Biochemist: The target is a metal transporter from Flavobacteriales: MKKIIFLLLLLPFFAFGQSKGKSVKESFLVDGNCNMCKNRIETATLKLNGVKYVNWDSKSSNFSIIYNSKKVTIDEIRTRIAEVGHDNGKYKASLETYDELPNCCRYRHTGKH

The starting antibody Fv, numbered sequentially along each chain, is: VH: QVQLQESGPGLVKPSETLSLTCTVSGFRVLFSNAHWVRQAPGKGLEWLGVIYKAAQTNYNTPFTSRLTISVDTSKNQFSLKLSSVTAADTAVYYCARSRSRAFDHWGQGTLVTVSS VL: EIVLTQSPDFQSVTPKEKVTITCRASQSVGSLLHWYQQKPDQSPKLLIKHASTLHSGIPSRFSGSGSGTDFTLTINSLEAEDAATYYCQQSFSDLRTFGQGTKLEIK

Predicted structure:
Amino acid sequence: MKKIIFLLLLLPFFAFGQSKGKSVKESFLVDGNCNMCKNRIETATLKLNGVKYVNWDSKSSNFSIIYNSKKVTIDEIRTRIAEVGHDNGKYKASLETYDELPNCCRYRHTGKH
Amino acid sequence: QVQLQESGPGLVKPSETLSLTCTVSGFRVLFSNAHWVRQAPGKGLEWLGVIYKAAQTNYNTPFTSRLTISVDTSKNQFSLKLSSVTAADTAVYYCARSRSRAFDHWGQGTLVTVSS
Amino acid sequence: EIVLTQSPDFQSVTPKEKVTITCRASQSVGSLLHWYQQKPDQSPKLLIKHASTLHSGIPSRFSGSGSGTDFTLTINSLEAEDAATYYCQQSFSDLRTFGQGTKLEIK
Repeated sequence: MKKIIFLLLLLPFFAFGQSKGKSVKESFLVDGNCNMCKNRIETATLKLNGVKYVNWDSKSSNFSIIYNSKKVTIDEIRTRIAEVGHDNGKYKASLETYDELPNCCRYRHTGKH
Repeated sequence: QVQLQESGPGLVKPSETLSLTCTVSGFRVLFSNAHWVRQAPGKGLEWLGVIYKAAQTNYNTPFTSRLTISVDTSKNQFSLKLSSVTAADTAVYYCARSRSRAFDHWGQGTLVTVSS
Repeated sequence: EIVLTQSPDFQSVTPKEKVTITCRASQSVGSLLHWYQQKPDQSPKLLIKHASTLHSGIPSRFSGSGSGTDFTLTINSLEAEDAATYYCQQSFSDLRTFGQGTKLEIK
């Protein structure tokens, strides 16, 4: 009787303990022109649960990220970047989304990358 | 269904800050550009500014020193603050969403009167 | 700043007439010109986007044409419910601007 109750009390503890995951660091290219692009890319990515650090460098187009792999996947991260207008490899912004970017951020037209 | 609804005080004293909130449903503020537009009584539409996806802003030239547009993604809300108001800021204030650069959905508008 | 000048400012029209409203831009806006209808005490409503594309749910009696600096909104066979103020708006510039408006009244 007492052992069964003790086992039931542990189930919520295991569920809460599963939220912690391994930190993963990744880098890849994200298309963009400027500090407005930097702000958009970084802010949108930081809103994903599990993202710990982001940096997009406008000169190199390099995007660096540290995230909890138990909370978010690289596919979700790269999809989010495209959803706010920024191409990154095979992850492409829709034409509608891209057309909504500020004029200075239209990297497909300027040929950067 | 896409909806936008403006809210805030209908009366603001001169020199104070006008503060409005746009509460939205049917879309996520993170993935949308939103605009504020106003209309003085009996006058035309005046574009105030935009907040782009993930929080960059661009303001109409006369308002660059007084206007702040912000977003709260957790509440799915946009906000407008206009400081140092005068009677000339009396207007109906609209929030609007853009798609393909057109304003395809508008709030119903809220009248703000600036009066001593 | 791109200035949009509408013509006429005001027009009193009879039902079933064809109505034409023009919008002239101070510089080219390509096709990034949109039309809105605003009925008394209502919010603006999108009619036409990108100069000529009819927005979903808008009656086919509305049409738009033009590019560059000269644009036209046409209402074929005007209906009483079309009594409203009409605005053009450009989105070519990051600084959006509206025309001053054209008010249509029904006789």

Structural biologist: Every structure and effect on binding here is a computational prediction, not a measurement.

Biochemist: What is the expected outcome of heavy K53->M?

Structural biologist: Probably improved binding. In CDR-H2, lysine rests against target V84; methionine keeps that contact and adds target T97. An uncharged, flexible chain may better suit this partly nonpolar patch. This variant becomes the current lead.

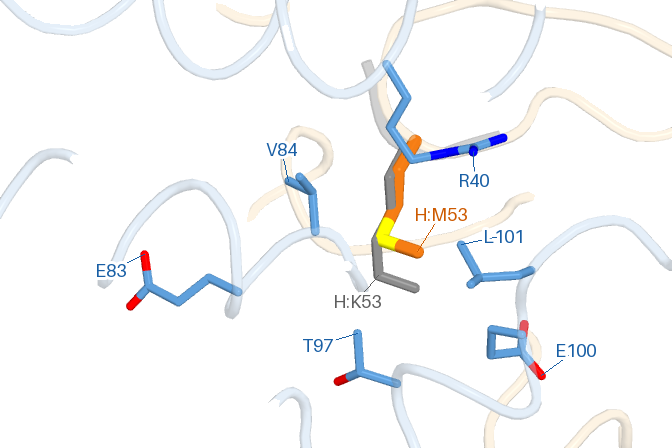
Heavy K53->M, with the old side chain gray, the new one orange, and target residues including V84 and T97 blue. Here and below, any dashes link polar atoms that lie close in one sampled model; the discussion ignores those that don't recur across predictions.

Biochemist: Is light F92->Y good or bad news?

Structural biologist: Neutral news for predicted binding. This CDR-L3 residue hydrogen-bonds to target N103 through its backbone either way, so the added hydroxyl seems to contribute little. The lead keeps phenylalanine.

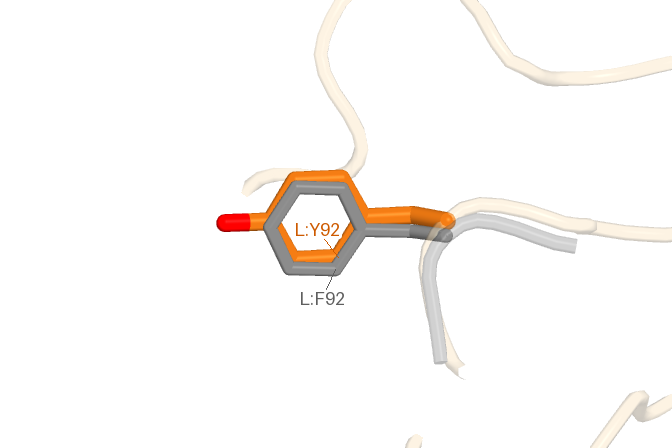
Light F92->Y, with no target residue close enough to draw.

Biochemist: Do heavy N33->K and Q56->W raise affinity?

Structural biologist: No, predicted affinity falls sharply. In the lead, heavy N33 in CDR-H1 hydrogen-bonds to target E100, and heavy Q56 to target R40 and the M36 backbone. The variant cannot be placed reliably, so its contacts offer no explanation. Neither substitution is kept.

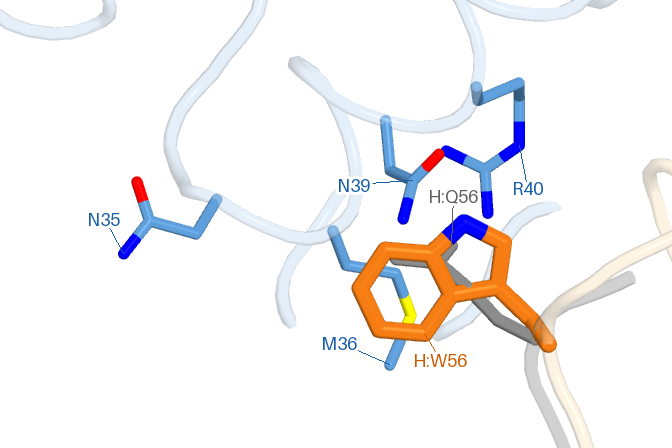
Heavy Q56->W with target N35, M36, N39 and R40.

Biochemist: What should we expect from heavy L30->D with light D94->S?

Structural biologist: Probably much weaker binding. Heavy L30 lies against target K47, whereas aspartate finds no stable partner. Light D94 contacts target P102 and hydrogen-bonds to the N103 backbone, whereas serine only grazes N103. Either loss could matter, and the lead stands.

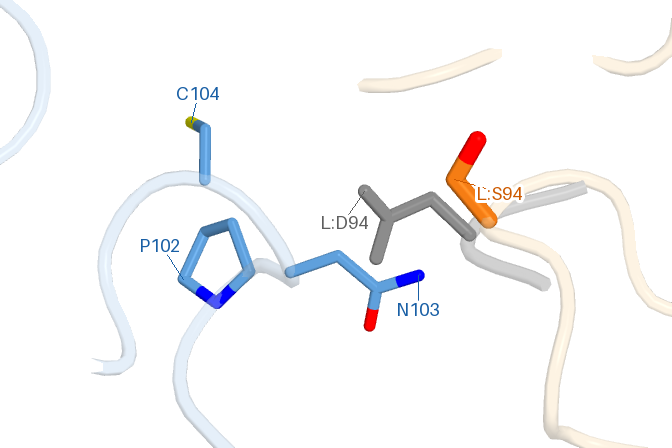
Light D94->S with target P102, N103 and C104.

Biochemist: What's the news on heavy N33->H?

Structural biologist: Bad: predicted binding suffers greatly. Histidine still touches target E100 and bonds to its backbone, but loses asparagine's hydrogen bond to the side chain. The ring may be too bulky to sit well here. The lead is unchanged.

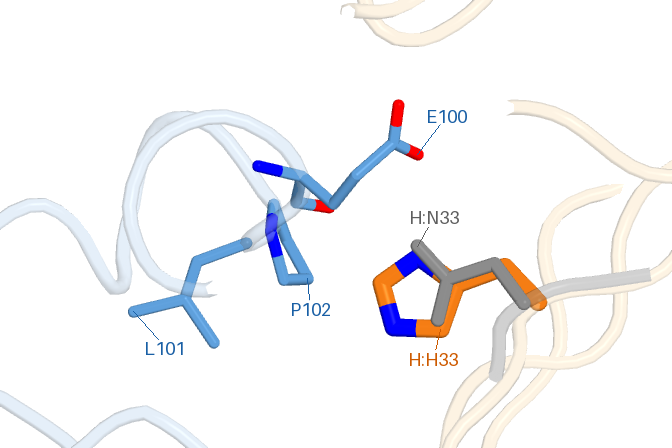
Heavy N33->H with target E100, L101 and P102.

Biochemist: Is there an affinity gain from heavy N33->S with A54->L?

Structural biologist: No, predicted affinity drops. Serine bonds to the side chain of target E100 but no longer to its backbone. Leucine keeps alanine's contacts with target R40 and T43 and adds A44, K47 and V84. Touching more surface does not ensure a better fit, though neither substitution can be blamed alone. Both are dropped.

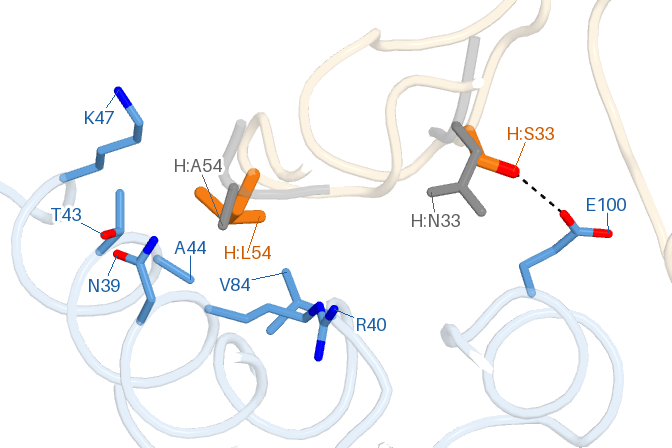
Heavy A54->L and N33->S with target residues including R40, T43, K47 and E100.

Biochemist: What is the likely outcome of heavy Y52->N with S100->W?

Structural biologist: Probably greatly diminished binding. Asparagine gives up tyrosine's contact with target P102 and merely brushes R40. In CDR-H3, tryptophan retains the backbone bond to target E100 and adds L95, E96 and D99, but heavy F31 loses target R80 and V84. The cost may lie in removing a ring from proline or in shifting CDR-H1. The lead stays.

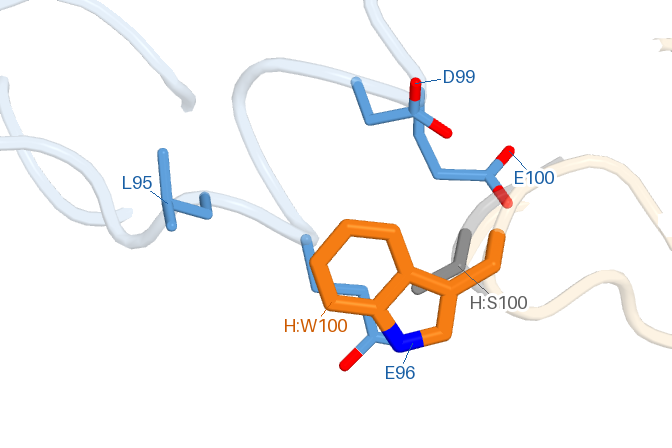
Heavy S100->W with target L95, E96, D99 and E100.

Biochemist: Are heavy S98->K and R101->N good or bad news?

Structural biologist: Very bad news for predicted binding. In the lead, both residues hydrogen-bond to target E100, and heavy R101 also bonds to target N103 and the backbones of D99 and L101. The variant has no dependable modelled arrangement, so disruption of that network is only an inference. Neither carries forward.

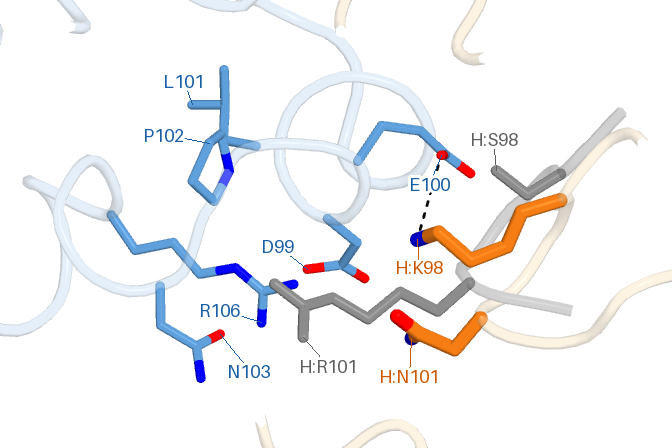
Heavy R101->N and S98->K with target residues including D99, E100, L101 and N103.

Biochemist: Do heavy F31->V and N33->T raise affinity?

Structural biologist: Yes, predicted affinity improves. Valine keeps phenylalanine's contacts with target E83 and V84 but releases R80. Threonine sits against target E100, here without asparagine's hydrogen bonds, while heavy M53 gains target E100 and L101. Compact side chains may let the loops settle closer, though the credit belongs to the pair. This is now the current lead.

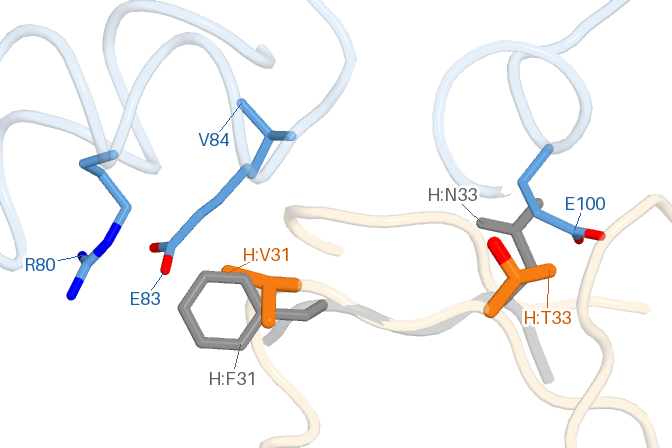
Heavy F31->V and N33->T with target R80, E83, V84 and E100.

Biochemist: What should we expect from heavy V31->Q with S100->K?

Structural biologist: Probably much weaker binding. Glutamine trades valine's packing against target E83 and V84 for a hydrogen bond to E83. Lysine keeps the backbone bond to target E100, and heavy R99 gains a salt bridge to target E96. These polar gains may not repay the lost packing and the cost of shedding water. The lead holds.

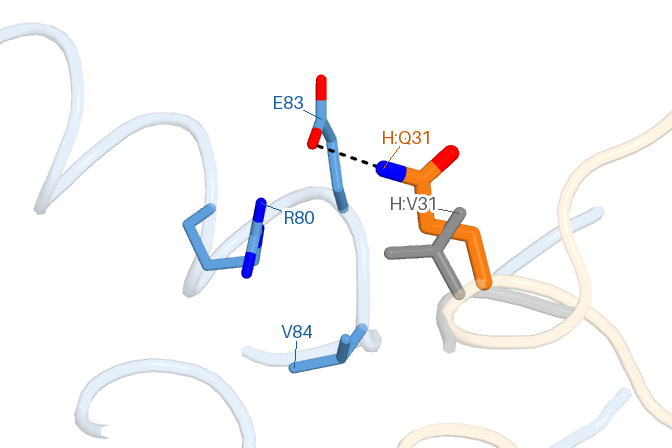
Heavy V31->Q with target R80, E83 and V84.

Biochemist: What's the news on heavy A34->G?

Structural biologist: Neutral, with predicted binding about the same. Neither residue at this CDR-H1 position touches the target consistently, which may be why the methyl group matters little. Alanine stays.

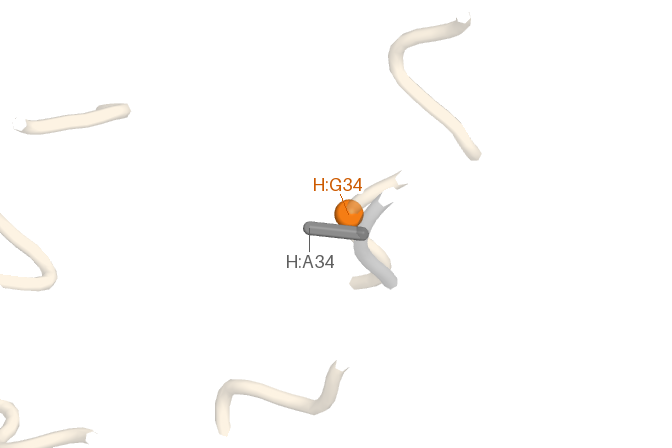
Heavy A34->G, with no target residue near enough to show.

Biochemist: Is there an affinity gain from heavy A55->G with Q56->M?

Structural biologist: Yes, computed affinity rises. Heavy position 55 has no lasting target contact before or after. Methionine gives up glutamine's hydrogen bond to target R40, keeps M36 and adds N39. A nonpolar chain may suit target M36, and glycine may relax the loop, but their effects are not separated. Both enter the current lead.

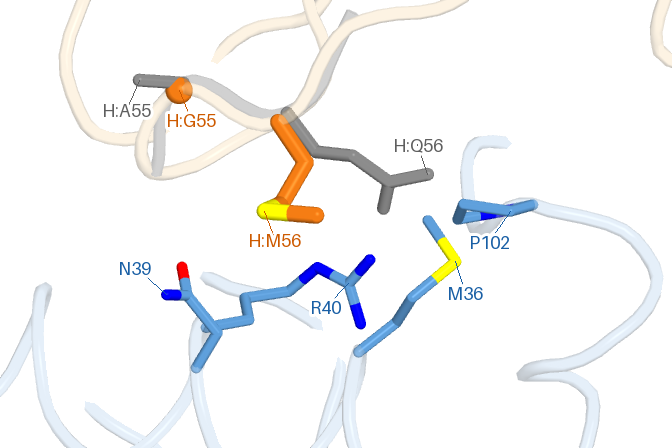
Heavy Q56->M and A55->G with target M36, N39, R40 and P102.

Biochemist: What is the expected outcome of heavy V31->Y with M53->W?

Structural biologist: Probably a large loss of binding. Tyrosine keeps target V84 and hydrogen-bonds to R80, but leaves E83. Tryptophan also keeps target V84, while exchanging T97, E100 and L101 for R40, T43 and A44. Heavy R28 loses its salt bridge to target E83, and heavy T33 its packing against target E100, suggesting that the large rings displace their neighbours. Neither is kept.

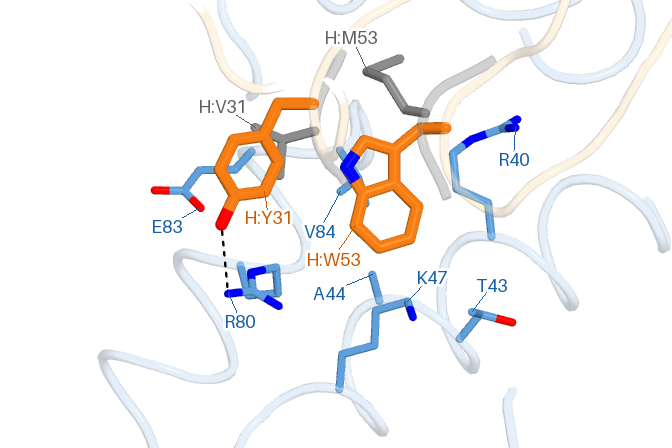
Heavy M53->W and V31->Y with target residues including R40, T43, R80 and V84.

Biochemist: Are heavy R28->N and R99->K good or bad news?

Structural biologist: Neither, as predicted binding hardly moves. Asparagine loses the salt bridge to target E83 but also removes a positive charge near target R80, which it only skims; those effects may cancel. Lysine exchanges arginine's contact with target E96 for a backbone hydrogen bond to E100. The lead keeps both arginines.

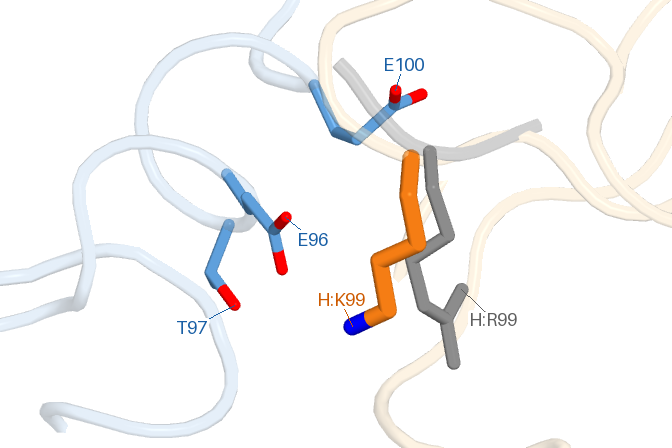
Heavy R99->K with target E96, T97 and E100.

Biochemist: Do heavy T33->S and Y52->N raise affinity?

Structural biologist: No, they greatly reduce predicted affinity. In the current lead, heavy T33 both touches and hydrogen-bonds to target E100, and heavy Y52 lies against target P102. No trustworthy placement emerges to explain the drop. Both variants carrying heavy Y52->N fare badly, though neither isolates it. The lead stands.

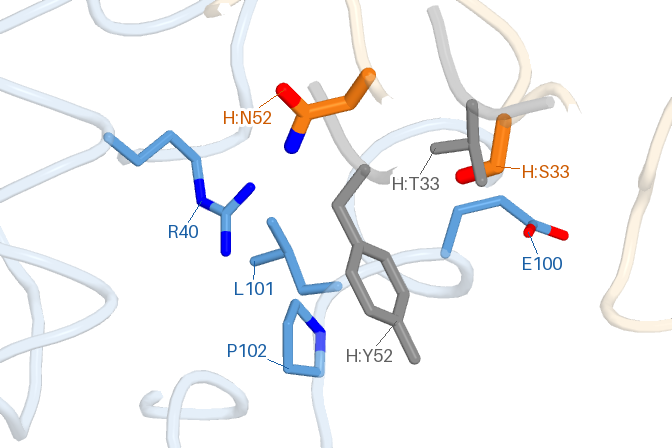
Heavy Y52->N and T33->S with target R40, E100, L101 and P102.

Biochemist: Which design is best overall?

Structural biologist: The one carrying heavy F31->V, N33->T, K53->M, A55->G and Q56->M, which is predicted to bind far better than the start: VH: QVQLQESGPGLVKPSETLSLTCTVSGFRVLVSTAHWVRQAPGKGLEWLGVIYMAGMTNYNTPFTSRLTISVDTSKNQFSLKLSSVTAADTAVYYCARSRSRAFDHWGQGTLVTVSS VL: EIVLTQSPDFQSVTPKEKVTITCRASQSVGSLLHWYQQKPDQSPKLLIKHASTLHSGIPSRFSGSGSGTDFTLTINSLEAEDAATYYCQQSFSDLRTFGQGTKLEIK

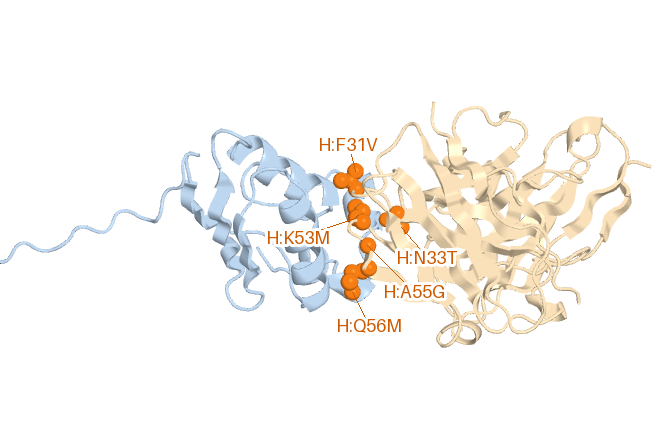
The whole final complex, with the target pale blue, the binder pale orange, and side chains that differ from the start as orange spheres.

Biochemist: What does this target want from a binder?

Structural biologist: The predictions favor hydrogen bonds around target E100 and N103, supplied by small polar heavy T33 and S98, long heavy R101, light D94, and the backbones of heavy S100 and light F92. Around these they favor nonpolar packing: heavy L30 against target K47, compact heavy V31 and flexible M53 against target V84, aromatic heavy Y52 against target P102, and heavy M56 against target M36.

They disfavor histidine at heavy 33 most clearly. With less certainty, because the substitutions come in pairs, they argue against enlarging heavy 31 and 53 together, replacing heavy L30 or Y52 with short polar residues, and disturbing heavy S98 and R101. Overall, they favor side chains that fit while leaving neighbouring contacts intact.